Designing a minibinder against an Aneurinibacillus 5' nucleotidase

The target is an NT5C-type 5' nucleotidase from Aneurinibacillus, or possibly one domain of it.

Target sequence: MNSKQIILVDIDNSISATNEKLKEVVPGFTTERYPFPFPPHFFEESSIFDDVKPVKGAMEKLKEWHDKGHFIYYVTARDSSSFHRTVRWLKKHGFPSSLVICSKNKQRVASIIGATIAVDDAPNEIEQLKSVVARVLVPAHDYNKQYENRFFNWSDVAI

Starting binder: VPDEDLTPEERRERSARRREQFERFVARVEAAGRDSDPARERARRIVEAQRDEGGDPYAQDDEALRAAVRR

Predicted structure:
């Protein structure tokens, strides 16, 4: 019998294929330079957050969690000027509706909302989130290979 | 505008607007959760989670609130 979880869900490179979009449209983009140095306001002045595709299986898994009674909170390091485009993107791709919180301090947000599980790809966020959640689920990318229990397909994720 | 630059009347007016805005948000959270007793505390948490990041802490739509605070 599983307790209902409060799940903090990252957006970029967790449920949106942002690096794949960046490879398509940014000359010289590479994940070998992590983090990649973008100029200020680069994302806010682009259509990348509007145009990015969802990660395969992400919407279906999150719908499954929602339908089972788990609580999902979208927490993103995107600037707050991207709040409305982020809400639109989630709705466009059928993700379950919930709060969207733009924050660069995900540890604090996780503590406030009482998150028990987090999904995040970024090593700096993973290390901070480990201090406040019971599990961090890590979508596999070239820059997070130090984590042993990463997932490669959303269909394989179980809570 | 910093507090130190406001007249006493301007400070009262800003405080009244902030209180009204928060009370309207509490009512939205209460409606989303279909109970009254914890709605004020849940509203405070939602606003606090967004504090110091810029943007509008009350921008969440009612569908998101219902999903986030259902019993």
């Amino acid at each position: 019998m599983n307790s209902k979880q409060i799940i903090l869900v990252d957006i970029d490179n967790s449920i949106s294929a942002t690096n794949e979009k960046l490879k398509e449209v940014v000359p010289g983009f590479t994940t070998e330079r992590y983090p990649f140095p973008f100029p200020p306001h680069f994302f806010e002045e682009s259509s990348i957050f509007d145009d990015v595709k969802p990660v395969k299986g992400a919407m279906e898994k999150l719908k499954e969690w929602h339908d089972k009674g788990h609580f999902i909170y979208y927490v993103t390091a995107r600037d707050s000027s991207s709040f409305h485009r982020t809400v639109r993107w989630l709705k466009k791709h059928g993700f379950p509706s919930s709060l969207v919180i733009c924050s660069k301090n995900k540890q604090r947000v996780a503590s406030i909302i009482g998150a028990t599980i987090a999904v995040d790809d970024a090593p700096n966020e993973i290390e901070q989130l480990k201090s406040v959640v019971a599990r961090v689920l890590v979508p596999a990318h070239d820059y997070n290979k130090q984590y042993e229990n990463r997932f490669f397909n959303w269909s394989d994720v179980a809570i | 505008v910093p507090d130190e630059d406001l007249t006493p009347e301007e400070r009262r007016e800003r405080s009244a607007r902030r209180r009204e805005q928060f009370e309207r948000f509490v009512a939205r959270v209460e409606a989303a959760g279909r109970d009254s007793d914890p709605a004020r505390e849940r509203a405070r948490r939602i606003v606090e989670a967004q504090r110091d990041e810029g943007g509008d802490p009350y921008a969440q739509d009612d569908e998101a609130l219902r999903a986030a605070v259902r019993r």

All structures and binding effects here are computed predictions, not lab measurements.

1. A49->Y + A59->Q + D61->V is predicted to be affinity-reducing relative to the template (the best design so far, here the starting binder). Binder A49 sits just beside target I101, R108, V109 and I112, A59 rests on target F83, and D61 forms a salt bridge with target K91. The variant has no reliable bound model, but valine cannot keep that bridge, and tyrosine may be too bulky.

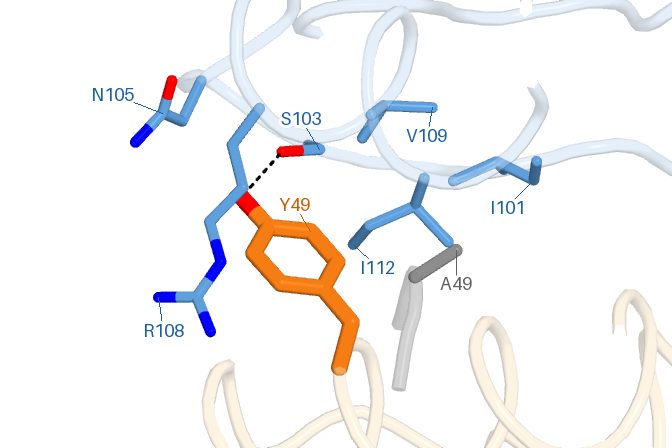
A49->Y near target I101, R108, V109 and I112, with the old side chain gray, the new one orange and target residues blue. Throughout, dashed lines are the polar contacts of just the one model drawn; the text follows the consensus of the predictions, so the two can differ.

2. A49->S + E53->L + A67->R seems to hurt predicted binding badly. In the template, E53 hydrogen-bonds to target S103 and the backbone of target K104, while A67 lies against target S98. Leucine cannot make those side-chain bonds and arginine needs more room, but the variant's placement is too uncertain to show what matters.

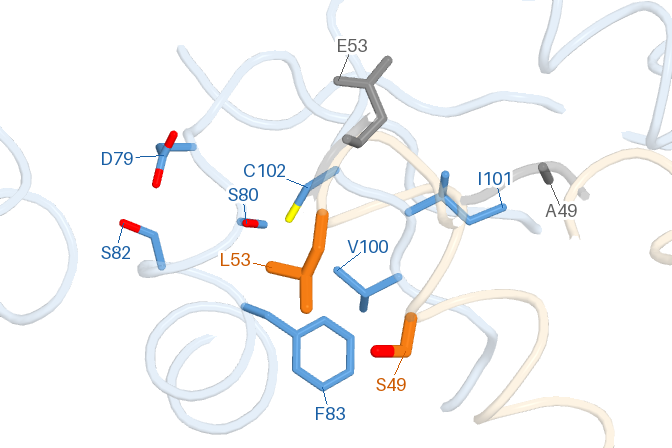
E53->L and A49->S overlaid on the template's pose, with target S80, F83, I101 and C102.

3. As a variant of the template, A59->H + A67->T is a weaker predicted binder. These binder alanines touch target F83 and S98, respectively. Larger side chains may fit poorly, though there is no dependable model to confirm it.

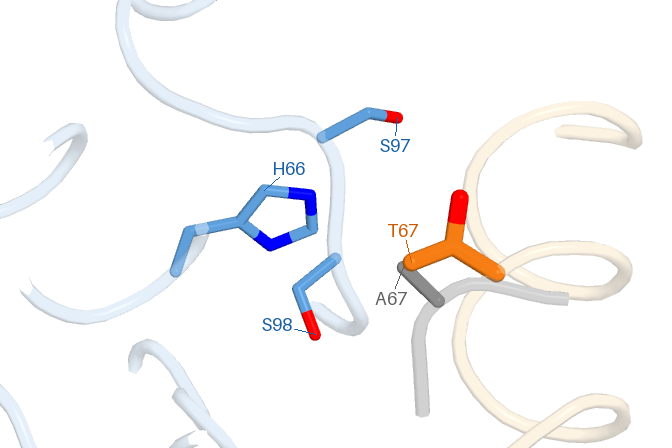
A67->T with target H66, S97 and S98.

4. A64->I + A67->S is computed to be strongly affinity-reducing. Both alanines are in binder helix 3 against target S98, and A64 also meets target L99. The variant cannot be placed with confidence; branched isoleucine plausibly keeps the helix from lying close.

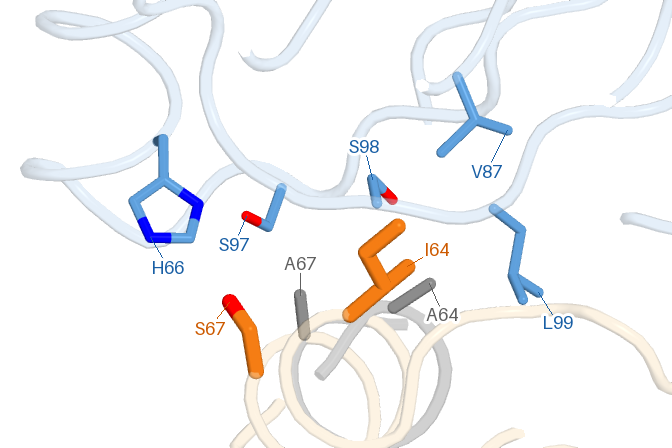
A64->I and A67->S with target S97, S98 and L99.

5. Y58->P seems to hurt predicted binding. This binder loop residue has no consistent target contact, and the variant's binding mode is uncertain, so contacts don't explain the loss.

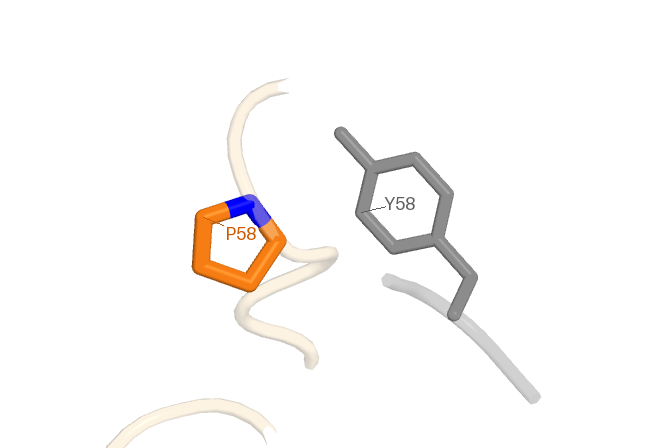
Y58->P overlaid on the template's pose, with no target residue close enough to draw.

6. R51->E gives a weaker predicted binder than the template. R51, in binder helix 2, is near the positive target R108, so reversing its charge looks attractive on paper. Yet no convincing complex emerges, and the contacts offer no reason why.

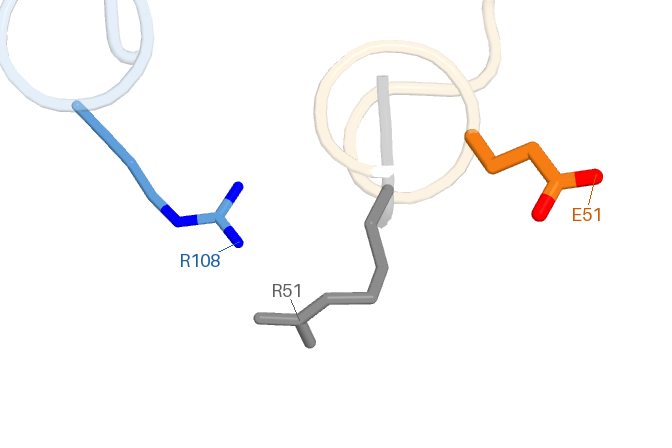
R51->E with target R108.

7. R45->E + L65->P is predicted to be strongly affinity-reducing, with no trustworthy bound structure. Binder R45 leans on target I112, and L65 only grazes target L99. Proline could disrupt binder helix 3, but its effect cannot be separated from the charge reversal. The starting binder remains the template.

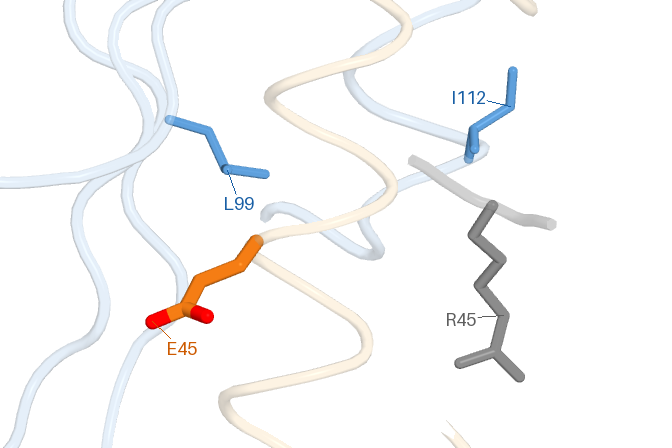
R45->E overlaid on the template's pose, with target L99 and I112.

8. Q50->Y + Y58->P seems to help predicted binding, and becomes the template. Binder Y50 keeps glutamine's contact with target I101 and adds a hydrogen bond to the target V100 backbone, while P58 settles against target F83. Binder R42 now reaches target F71, and R45 engages target I113 and the target I112 backbone, although E53 loses some hydrogen bonds. Since Y58->P alone is unfavorable, tyrosine probably makes the difference, by itself or together with proline.

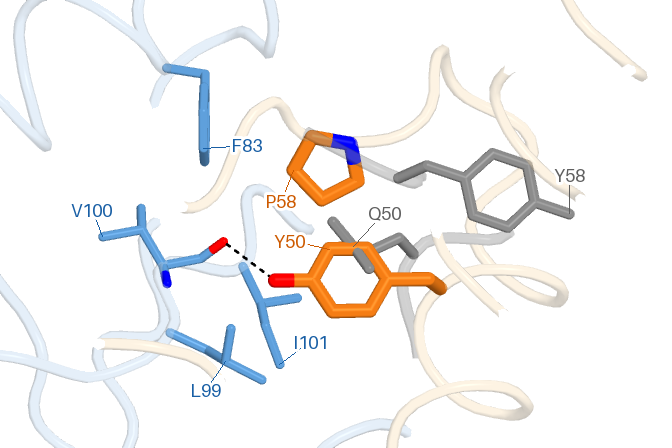
Q50->Y and Y58->P with target F83, L99, V100 and I101.

9. As a variant of this template, E63->K + R71->Q is a weaker predicted binder and is dropped. Binder position 63 loses its contact with target S97. At the binder's C terminus, glutamine still touches target F71 but lacks arginine's hydrogen bonds to the side chain and backbone of target H66. Either loss could contribute.

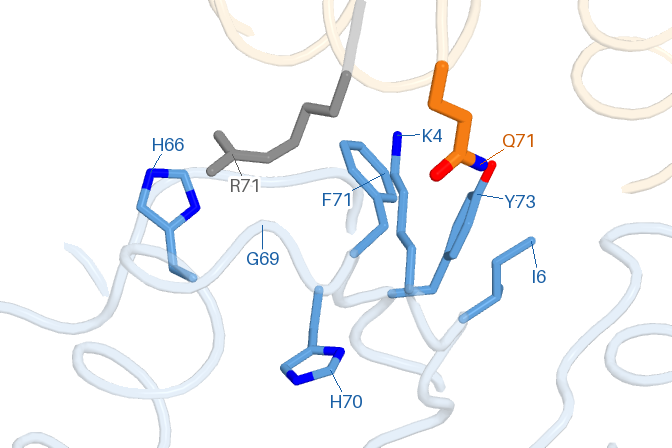
R71->Q with target K4, H66, H70 and F71.

10. E20->R + A31->E + A59->E is computed to be affinity-enhancing, and all three mutations are kept. Positions 20 and 31, in binder helix 1, make no lasting target contact before or after. Binder E59 brushes target F83, as alanine does, and also target H84. Such faint contacts don't account for the gain.

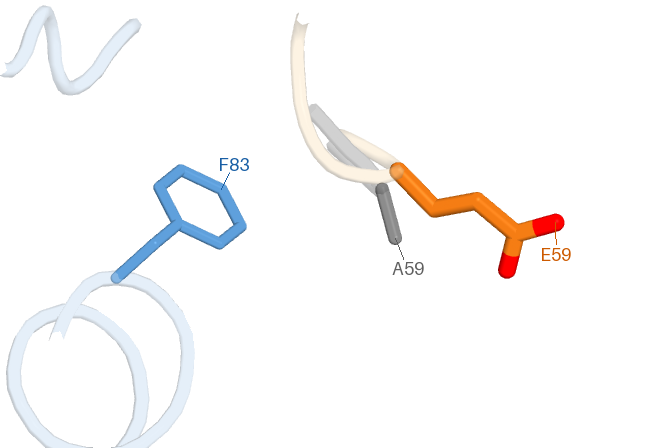
A59->E with target F83.

11. V1->M seems to help predicted binding and joins the template. Neither residue at the binder's N terminus holds a target contact. Elsewhere, binder R42 gains a hydrogen bond to the target I113 backbone and R71 meets target H70, but how methionine would cause this is unclear.

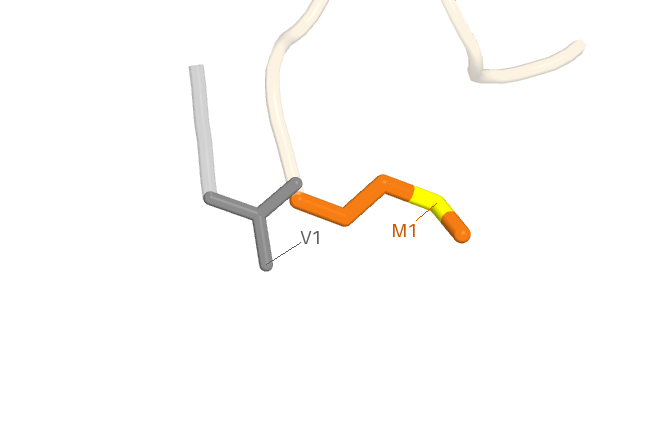
V1->M, with no target residue close enough to draw.

12. R45->A + R71->L gives a much weaker predicted binder, so the template stands. Binder A45 still touches target I112 but loses the hydrogen bond to its backbone and the contact with target I113. Binder L71 retains only target F71, giving up target K4, H66, G69 and H70. Both arginines appear to offer reach and hydrogen bonding that their nonpolar replacements lack.

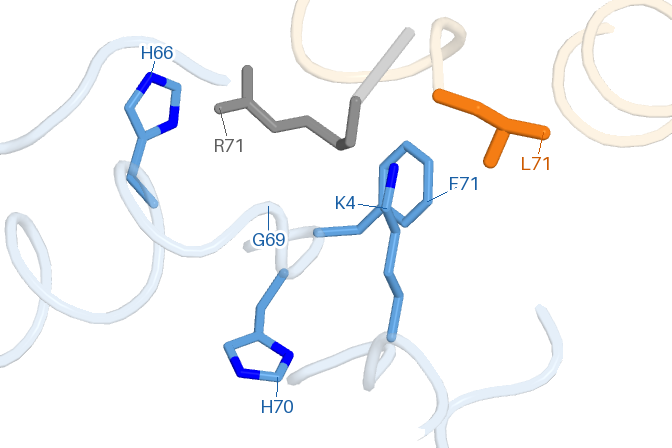
R71->L with target K4, H66, G69, H70 and F71.

13. E48->R + E53->I is predicted to be affinity-enhancing and becomes the template. In binder helix 2, position 48 stays against target I112 but loses a backbone hydrogen bond to target R108. Binder I53 still touches target S103, trading the hydrogen bond there for contact with target V109. Binder A49 and D52 also close in on target I112. Better coverage of this hydrophobic patch may explain the gain, though neither mutation is tested alone.

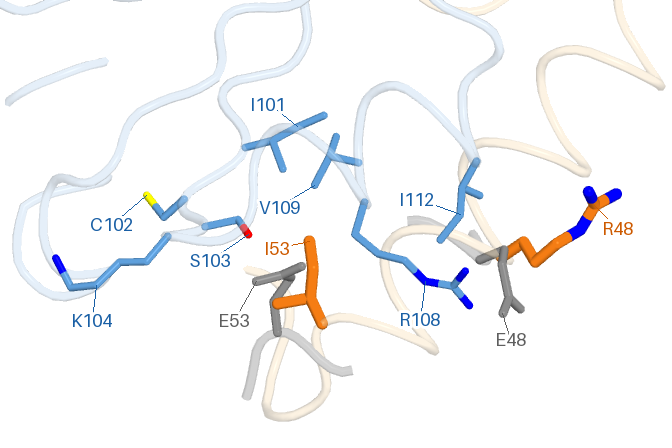
E53->I and E48->R with target S103, R108, V109 and I112.

14. A64->G + A68->M seems to hurt predicted binding badly and is discarded. Binder G64 loses alanine's backbone hydrogen bond to target S97 and its contact with target S98, while position 68 shifts its packing from target Y73 toward target S98. Binder R42 also loses its hydrogen bond to target Y73. Glycine may loosen helix 3, and methionine may be too large.

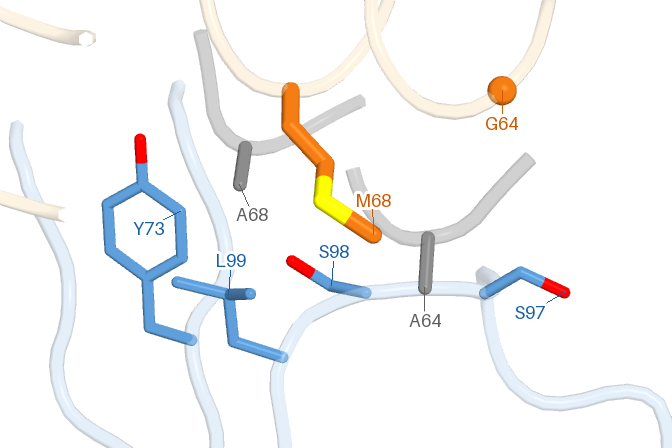
A68->M and A64->G with target Y73, S97, S98 and L99.

15. As a variant of the template, A68->F is a much weaker predicted binder and is not kept. The ring adds contact with target F71, but the backbone hydrogen bond to target Y73 disappears. Binder R42 also loses its contact with target I6 and its hydrogen bonds to target Y73 and I113. As with methionine, bulk here appears to displace R42.

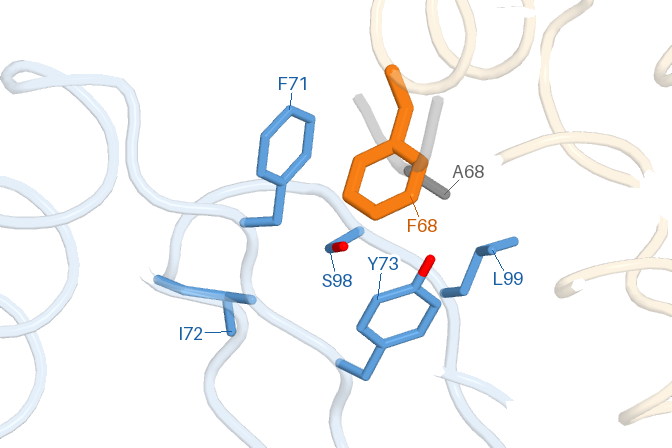
A68->F with target F71, Y73 and L99.

16. R42->E + E59->N is computed to be strongly affinity-reducing, leaving the template unchanged. Binder R42 lies on target I6 and F71 and hydrogen-bonds to target Y73 and the target I113 backbone, whereas E59 only skims target F83. Glutamate is shorter and lacks arginine's donor groups, making R42->E the likelier cause, but it is not isolated and the variant has no reliable model.

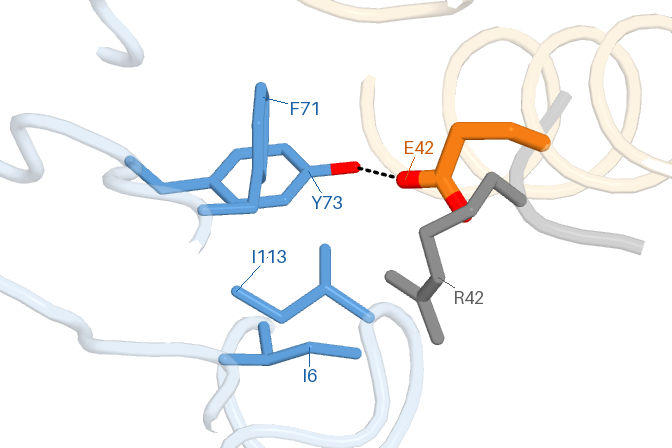
R42->E with target I6, F71, Y73 and I113.

17. A49->P + P58->D seems to hurt predicted binding severely and is rejected. In the template, A49 nestles against target I112 and I113, and P58 against target F83. The variant's placement is unresolved, but proline probably distorts binder helix 2, and aspartate is a poor partner for an aromatic face.

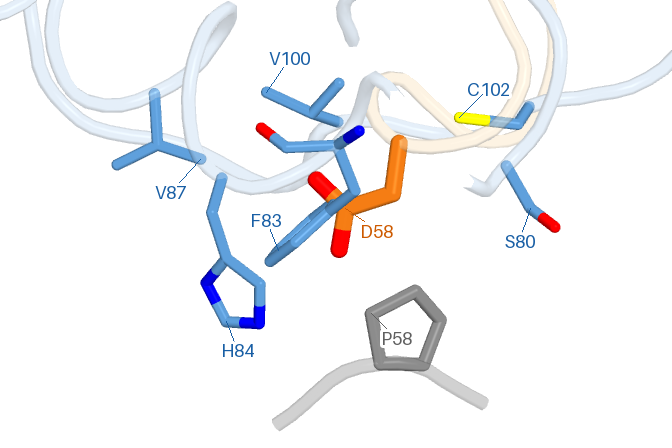
P58->D overlaid on the template's pose, with target F83, H84 and V87.

18. Q60->M + A64->N + V69->I gives a weaker predicted binder and is dropped. In the binder loop, methionine keeps contact with target L99 but loses target F83 and glutamine's hydrogen bond to the target V100 backbone. Binder N64 scarcely reaches target S97, position 69 stays marginal, and R42 again loses its hydrogen bonds. Lost polar anchoring is a plausible cause.

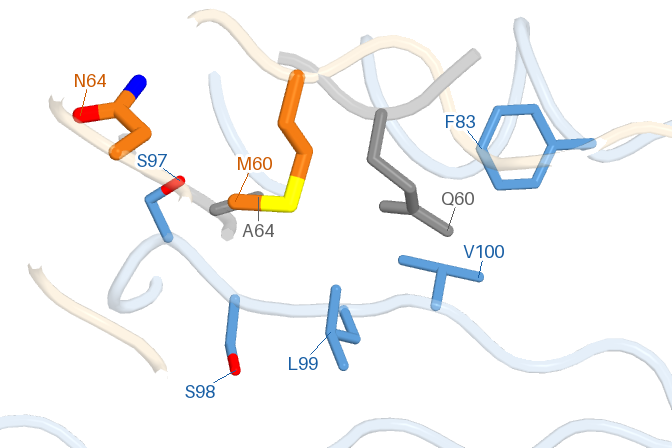
Q60->M and A64->N with target F83, S97, S98, L99 and V100.

The best design is the template from trial 13, predicted to bind far better than the starting binder. It carries V1->M + E20->R + A31->E + E48->R + Q50->Y + E53->I + Y58->P + A59->E.

Final binder: MPDEDLTPEERRERSARRRRQFERFVARVEEAGRDSDPARERARRIVRAYRDIGGDPPEQDDEALRAAVRR

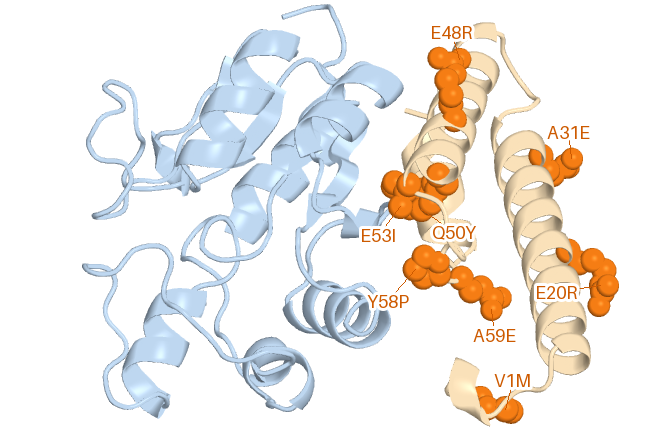
The final complex, with the target pale blue, the binder pale orange and side chains that differ from the start as orange spheres.

The predictions favor a binder that covers the target's hydrophobic side chains while hydrogen-bonding to nearby backbone. In binder helix 2, that means long hydrogen-bond donors at R42 and R45, a small A49 against target I112 and I113, tyrosine at 50 beside target V100 and I101, and a nonpolar I53 (tested together with R48) on target V109. In the binder loop, they favor P58 on target F83 when Y50 is present, an amide at Q60 for the target V100 backbone, and an acidic D61 opposite target K91. Binder helix 3 fares best with small A64 and A68, followed by R71 reaching target H66.

The predictions disfavor bulk at binder position 68 and the charge reversal R51->E. With less certainty, because those mutations come in combinations, they also disfavor prolines within the interface helices and replacing binder R42, R45, A64 or R71.